Reading a Helical Minibinder Against a Quinol Monooxygenase, One Substitution at a Time

The target is a putative quinol monooxygenase from Pseudomonas, and the binder is a minibinder of 64 residues. Nobody has measured binding here: the structures, and every effect described below, are the output of a prediction model.

The target chain reads: MSKHVIFTLSLKVSPSNLAALLKVVQQLVADTEKEEGSLTYEYFVSDDESTIAIHERYVDSAAADLHLTHTFPPYSESFAKFTETESFFIHGDVSTELKATLKEAKVIYLKPFAGFDRY

The starting design reads: MKPLSEENLERFKAVVREAVKKYPGDVDAVLDDVEDFLKSVGIHSEEDLKQYKRKAAMIIMLRN

The two are predicted to dock like this:
């Protein structure tokens, strides 16, 4: 069974803040690409520029936890200022340590149900 | 980073929640209240204050 952990987020953004957010995201993407355990890290924007979707894939819970505890925090203030989180889903068999890191977050945890993954 | 006691960690979270209600949409004002609390419980170094404010910002972002 795959140990991969997948995050899907939806964020609300004001279109007037999108350019500033992009600058922050470009730096964060570059830092995240250095993580050996980060397999997917992609940002998508809606046609009306009011919604950002984020898709992330990590080799395991420890890799996801490393991203949340080391790579992301320098950017957390910018995200708090520019965005409002609408949803945060985590897919996979998530470790107790990762859940503890996200104890204060509104997360919906989803376990594998059916399908396949070619990673 | 200097750890907060279990009691002061819960107070920290409560300060964040109350400041968000007091200053809706004003993250800088929220973080100013958070900084005042941190100093009142013995967090004084610039680096420690920065790290706790990052934790506060994470709470602000992800509790919506």
């Amino acid at each position: 069974m795959s140990k991969h952990v997948i995050f899907t987020l939806s964020l609300k953004v004001s279109p007037s803040n999108l350019a500033a957010l992009l600058k922050v995201v470009q730096q964060l993407v570059a830092d995240t690409e250095k993580e050996e355990g980060s397999l997917t890290y992609e940002y998508f924007v809606s046609d009306d520029e009011s919604t950002i979707a984020i898709h992330e894939r990590y080799v395991d819970s420890a890799a996801a936890d490393l991203h949340l505890t080391h790579t992301f925090p320098p950017y957390s203030e910018s995200f708090a200022k520019f965005t409002e989180t609408e949803s945060f889903f985590i897919h996979g068999d998530v470790s107790t340590e990762l859940k503890a890191t996200l104890k204060e977050a509104k997360v919906i945890y989803l376990k594998p149900f059916a399908g396949f993954d070619r990673y | 980073m200097k750890p907060l006691s279990e009691e002061n960690l819960e107070r920290f979270k409560a300060v964040v929640r109350e400041a968000v209600k007091k200053y809706p949409g004003d993250v800088d004002a929220v973080l100013d209240d958070v900084e005042d609390f941190l100093k009142s419980v013995g967090i004084h170094s610039e680096e420690d204050l920065k790290q706790y404010k990052r934790k506060a910002a994470m709470i602000i972002m992800l509790r919506n």

In its modelled pose, the starting design lies against the target mainly through its third helix. There the binder's Met58 and Met61 reach a greasy patch that includes the target's Leu68, Phe72, Phe79 and Ala80. The binder's Arg54 sits beside the target's Pro73 and Pro74, and its Leu62 lies against Phe88 and Ala105. The second helix adds Val27, Asp28 and Leu31 near the target's Glu77, Ala80 and Lys81, and the first helix adds Lys13, which pairs with the target's Glu104. This design is the first baseline. Each candidate below alters the baseline of the moment, and replaces it only if it is predicted to bind better.

True or false: relative to the baseline, Asp28Asn + Ile60Ser + Met61Val is predicted to favor binding to the target. False; it is predicted to disfavor binding, by a wide margin, and the baseline stays. Asp28 on the second helix forms a salt bridge with the target's Lys81, though it also sits near the like-charged Glu77. On the third helix, Ile60 touches Ala80, while Met61 lies among Phe72, Phe79 and Ala80 and its backbone hydrogen-bonds to Thr85. The model places none of the three new residues with confidence. Losing charge and greasy bulk together probably hurts, but the shares cannot be separated.

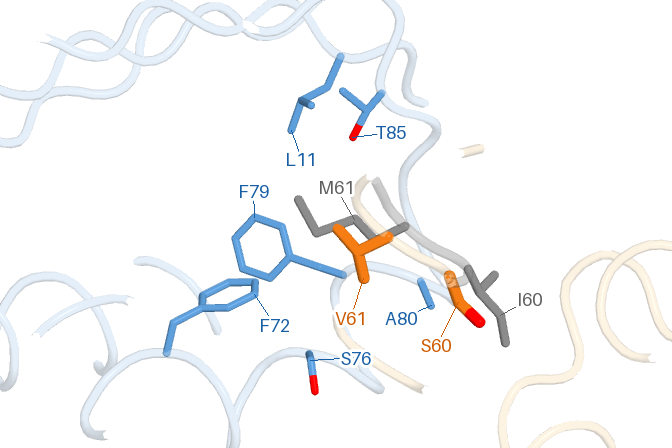
Close-up of Met61Val and Ile60Ser, with the old side chains gray, the new ones orange, and the target's Leu11, Phe72, Ser76, Phe79, Ala80 and Thr85 blue. Dashes in these pictures mark polar contacts in a single prediction; only those that persist from model to model count as bonds in the text.

How does the Ile59Lys variant fare against the target compared with the baseline? It is predicted to fare far worse, so the baseline is kept. Ile59, on the third helix, rests against the target's Glu104. The new lysine forms a salt bridge with that same residue, as its positive charge would suggest. The contacts therefore don't explain the loss; they show only that a new charge pair does not guarantee a better prediction.

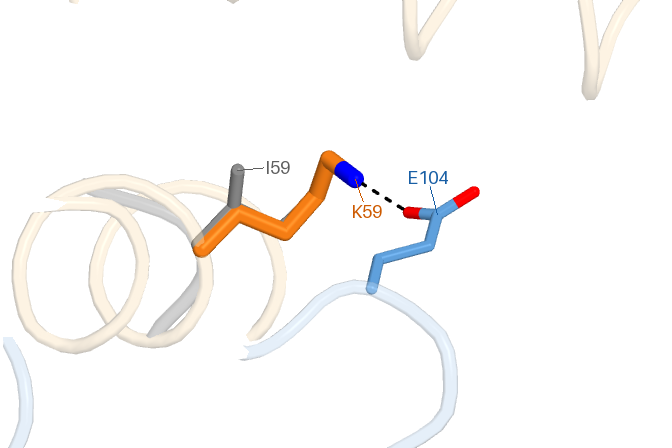
Close-up of Ile59Lys beside the target's Glu104.

Met58Leu: good idea or bad idea for binding? A bad idea by prediction; binding drops, and the baseline stands. Met58 on the third helix touches the target's Leu68 and Phe72. Leucine is also greasy, but it keeps only the Phe72 contact, and the salt bridge between the binder's Lys13 and the target's Glu104 disappears as well. The shorter reach of leucine may explain the lost Leu68 contact; the change at Lys13 has no obvious cause.

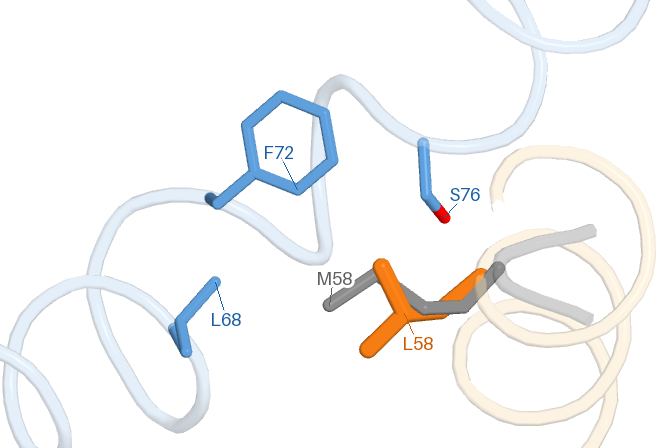
Close-up of Met58Leu near the target's Leu68, Phe72 and Ser76.

True or false: relative to the baseline, Met61Arg is predicted to favor binding. False; it is predicted to disfavor binding strongly, and the baseline is unchanged. Met61 sits among the target's Phe72, Phe79 and Ala80, with its backbone hydrogen-bonded to Thr85. The arginine has no confidently modelled position there. A likely reason is that a charged side chain is poorly suited to such greasy surroundings.

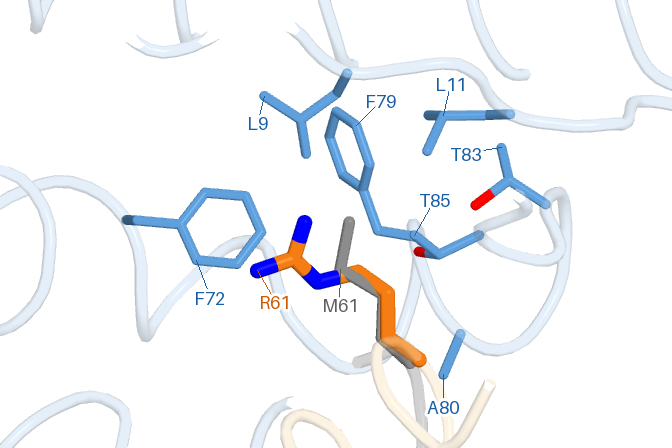
Close-up of Met61Arg near the target's Leu9, Leu11, Phe72, Phe79, Ala80, Thr83 and Thr85.

How is the Arg54Gly variant expected to compare with the baseline? Much worse, so the baseline remains. Arg54, on the third helix, lies along the target's Pro73 and Pro74, and its backbone hydrogen-bonds to Ser76. Glycine has no side chain to cover the prolines, and the model does not settle on a pose for it. Glycine also tends to loosen helices, which may add to the loss.

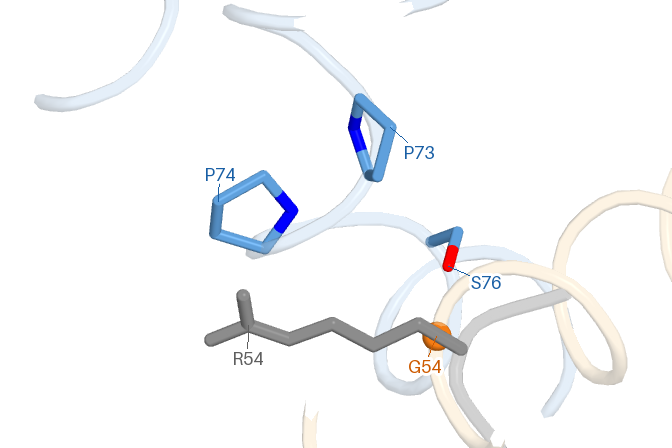
Close-up of Arg54Gly near the target's Pro73, Pro74 and Ser76.

Leu31Glu + Leu62Glu + Arg63Gln: good idea or bad idea? A bad one, with predicted binding falling sharply; the baseline holds. Leu31 on the second helix touches the target's Glu77. Leu62 on the third lies against Phe88 and Ala105, and its backbone hydrogen-bonds to the backbone of Lys106. Arg63, in the loop that follows, only grazes Glu104. None of the replacements is placed confidently. Two new acids, one of them facing the target's own Glu77, are a plausible cause, though the trio does not show which substitution matters most.

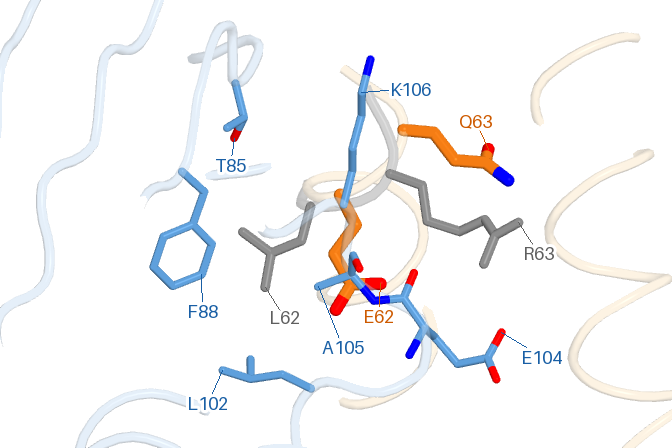
Close-up of Leu62Glu and Arg63Gln, laid onto the earlier design's pose, near the target's Thr85, Phe88, Leu102, Glu104, Ala105 and Lys106.

True or false: relative to the baseline, Arg54Gln is predicted to favor binding. True, and Gln54 is carried forward in the new baseline. Arg54 touches both Pro73 and Pro74 of the target. Glutamine is modelled against Pro73 only, while the backbone hydrogen bond to Ser76 remains. Contacts alone would not forecast a gain. One possibility is that arginine's charge earns little beside two prolines, so a neutral polar side chain serves at least as well.

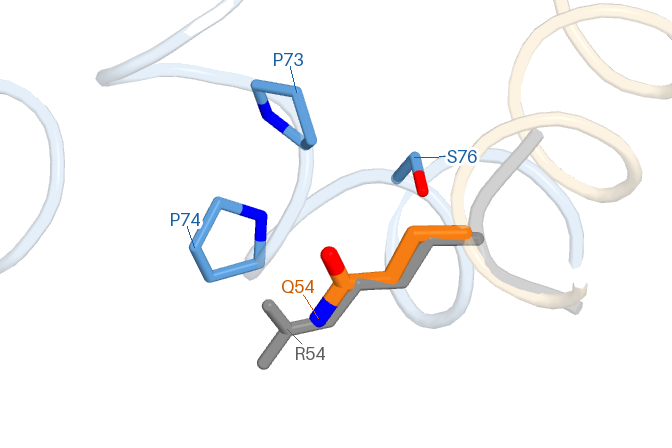
Close-up of Arg54Gln near the target's Pro73, Pro74 and Ser76.

How does the Met58Asn variant fare against the new baseline? Far worse, by prediction, and the baseline stays. Met58 still lies against the target's Leu68 and Phe72, and asparagine finds no confident position there. Asparagine is smaller and polar, a poor substitute for a long greasy side chain beside leucine and phenylalanine.

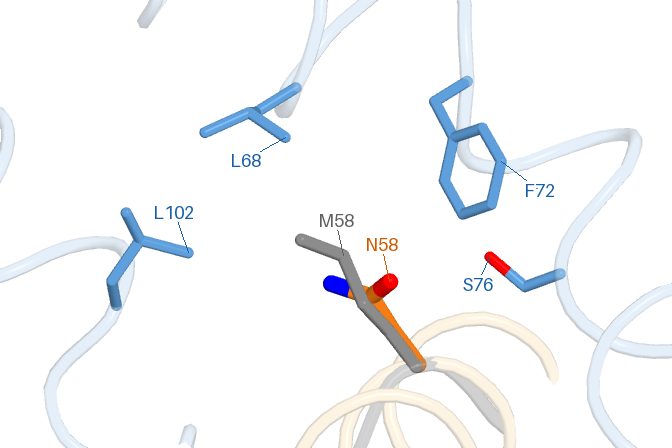
Close-up of Met58Asn near the target's Leu68, Phe72, Ser76 and Leu102.

Lys13Tyr: good idea or bad idea for binding? A good idea; predicted affinity rises, and Tyr13 joins the baseline. Lys13, on the first helix, had a salt bridge with the target's Glu104. Tyrosine gives that up and lies against both Lys103 and Glu104. Elsewhere, the binder's Glu10 gains a salt bridge with Lys103 and its Asn64 comes to rest on Thr85, while Met58 loses touch with Leu68. The broader contact of the aromatic ring may outweigh the lost charge pair.

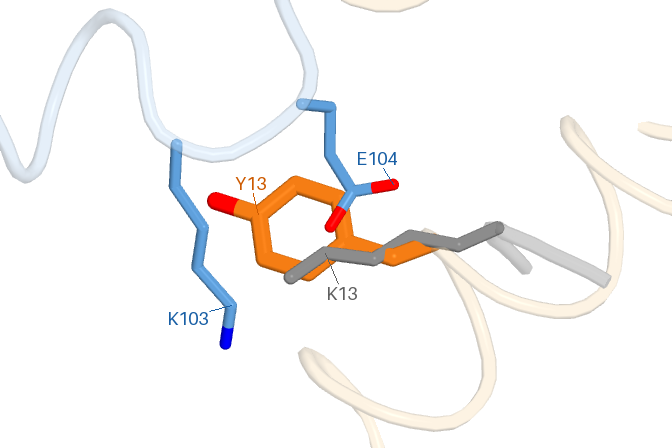
Close-up of Lys13Tyr near the target's Lys103 and Glu104.

True or false: relative to the baseline, Met1Pro + Tyr13Asn + Val16Ile is predicted to favor binding. True, and all three substitutions are carried forward. Asn13 still touches the target's Glu104 but no longer Lys103. Residue 1, in the loop at the start of the chain, and residue 16, on the first helix, have no steady contact with the target before or after. A hydrogen bond from the binder's Asn64 to the backbone of Thr85 is also lost. The contacts don't explain the gain, and it cannot be assigned to any one of the three.

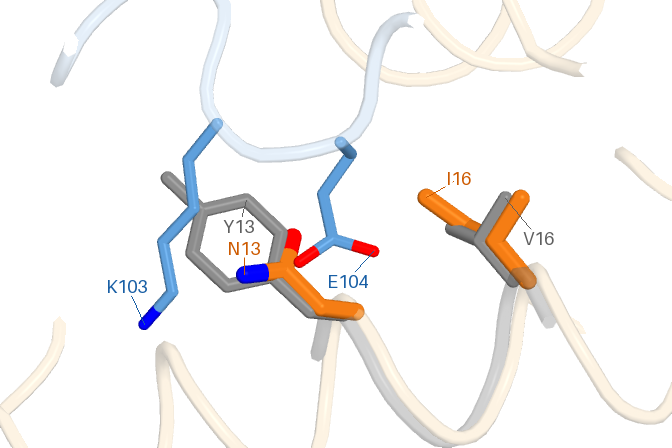
Close-up of Tyr13Asn and Val16Ile near the target's Lys103 and Glu104.

How is the Val27Tyr variant expected to fare against the baseline? Far worse, so Val27 is kept. Val27, on the second helix, nestles against the target's Ala80 and Lys81. Tyrosine touches Glu77 and Ala80 instead. The binder's Asn13 gains a hydrogen bond to Glu104, but Asp28 loses its salt bridge with Lys81 and Ile60 loses Ala80. The larger ring probably disturbs its neighbors.

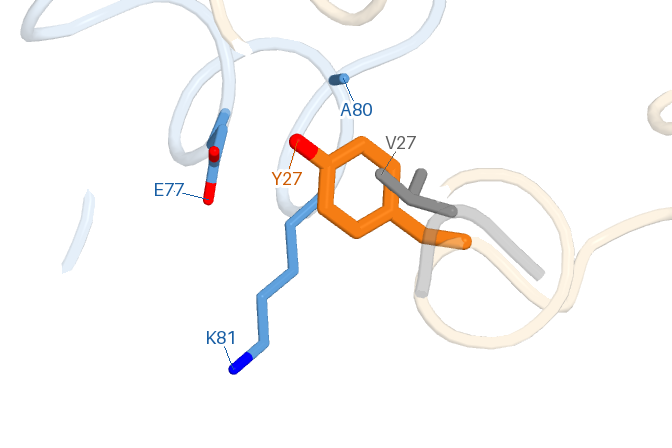
Close-up of Val27Tyr near the target's Glu77, Ala80 and Lys81.

Met58Ala: good idea or bad idea? A bad idea; binding is predicted to drop, and the baseline is unchanged. Met58 now leans on the target's Phe72 alone. Alanine, though also nonpolar, makes only faint contact with Phe72 and Ser76. It is probably too short to cover the phenylalanine.

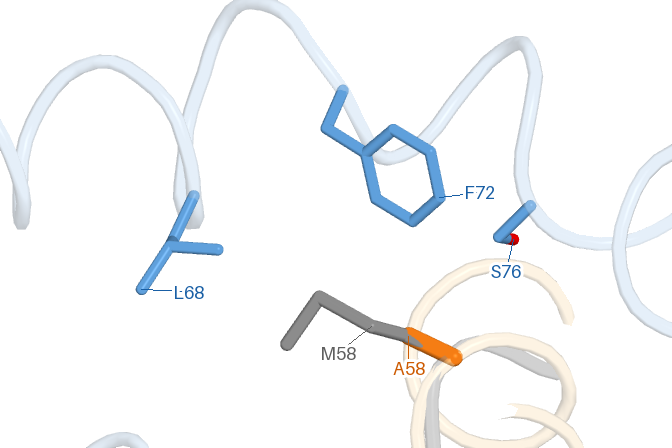
Close-up of Met58Ala near the target's Leu68, Phe72 and Ser76.

True or false: relative to the baseline, Ala57Leu is predicted to favor binding. False; it is predicted to disfavor binding heavily, and Ala57 stays. Ala57, on the third helix, sits against the target's Ser76 and Glu77, and leucine touches the same pair. The losses are nearby: the binder's Leu31 comes away from Glu77, and Ile60 from Ala80. The extra bulk likely pushes the two surfaces out of register.

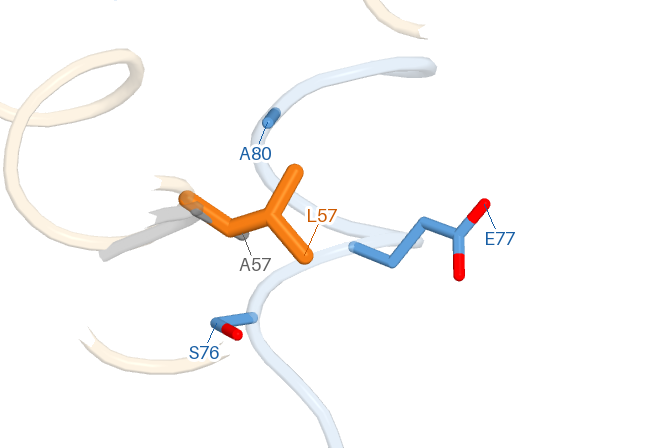
Close-up of Ala57Leu near the target's Ser76, Glu77 and Ala80.

How does the Leu31Phe + Ile60Leu + Leu62Glu variant compare with the baseline? It is predicted to fare far worse, and the baseline remains. Before the change, Leu31 touches the target's Glu77, Ile60 touches Ala80, and Leu62 meets Phe88 and Ala105 while its backbone bonds to that of Lys106. Afterward, no confident pose emerges for any of the three. Placing an acid where Leu62 met greasy residues is a reasonable suspect, but the combination does not prove it.

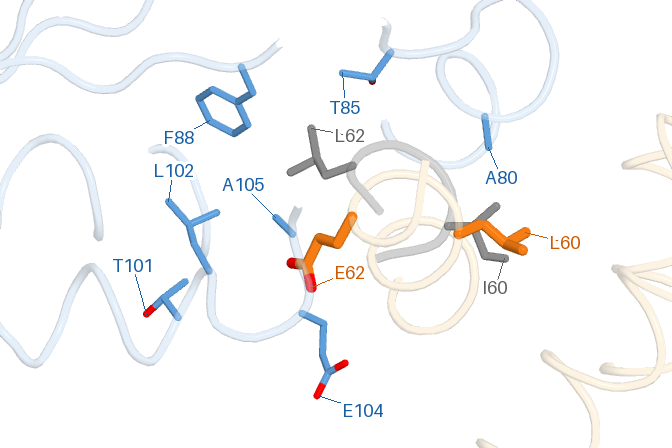
Close-up of Leu62Glu and Ile60Leu near the target's Ala80, Thr85, Phe88, Thr101, Leu102, Glu104 and Ala105.

Leu31Asn: good idea or bad idea for binding? A bad idea, with a large predicted drop; Leu31 stays in the baseline. Here the position is tested alone. Leucine rests on the target's Glu77, whereas asparagine hardly reaches it. The shorter, polar side chain probably gives up useful nonpolar cover.

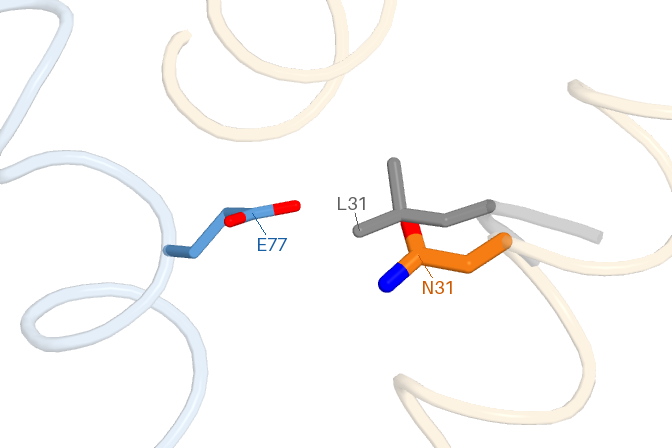
Close-up of Leu31Asn near the target's Glu77.

True or false: relative to the baseline, Gln54Tyr is predicted to favor binding. False; it is predicted to disfavor binding, and Gln54 is retained. In this baseline Gln54 touches both Pro73 and Pro74, with its backbone hydrogen-bonded to Ser76. Tyrosine keeps all of that, and the binder's Asn13 even gains a hydrogen bond to Glu104. The contacts give no reason for the decline.

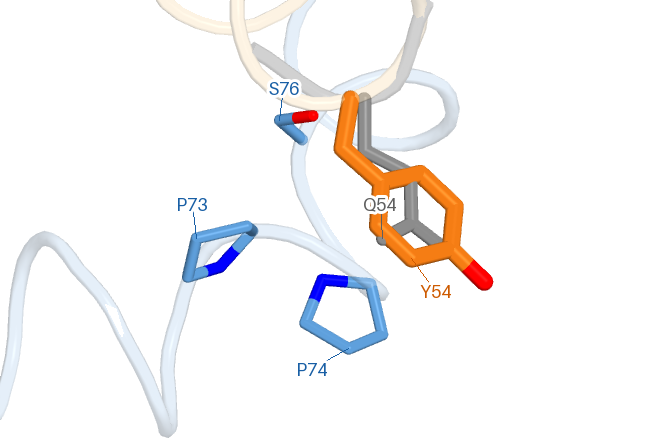
Close-up of Gln54Tyr near the target's Pro73, Pro74 and Ser76.

The best design overall is therefore the last baseline, which differs from the start by Met1Pro + Lys13Asn + Val16Ile + Arg54Gln and is predicted to bind far better than it.

The final design reads: PKPLSEENLERFNAVIREAVKKYPGDVDAVLDDVEDFLKSVGIHSEEDLKQYKQKAAMIIMLRN

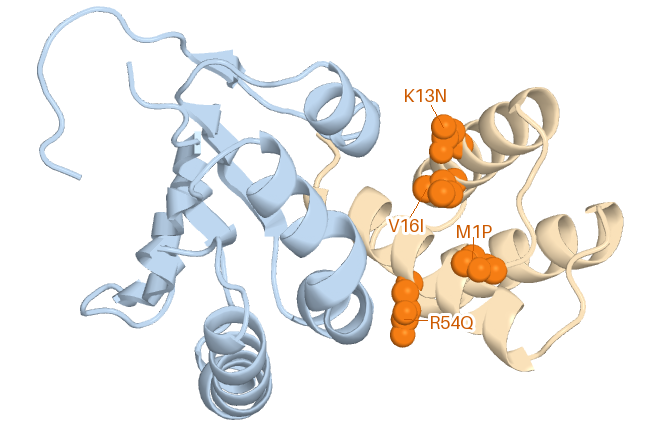
The whole final complex, with the target pale blue, the binder pale orange, and the side chains that differ from the start shown as orange spheres.

What does this target want from a binder? The predictions favor a third helix that presents greasy side chains to the target's Phe72, Phe79 and Ala80. Position 58 wants methionine: leucine, alanine and asparagine all do worse there, asparagine by the most. Position 61 also favors methionine, with arginine clearly disfavored; valine was tried only in company. At position 57 the predictions favor small alanine over leucine, and at position 59 isoleucine over lysine, even though lysine finds a charge partner.

Beside the target's Pro73 and Pro74, position 54 favors glutamine over arginine and tyrosine, while glycine fails badly against arginine. On the second helix, the predictions favor valine at 27 over bulky tyrosine, and leucine at 31 over asparagine. Keeping Asp28, Ile60 and Leu62 looks prudent, but they were altered only in groups, so their separate worth is unsettled. Near the target's Glu104, position 13 does not need a positive charge: tyrosine beats lysine, and asparagine does better still, though only alongside two other changes. Above all, the predictions advise against putting charge or polarity into the greasy center, adding bulk where the helices sit close, and trusting a new contact to mean a better design.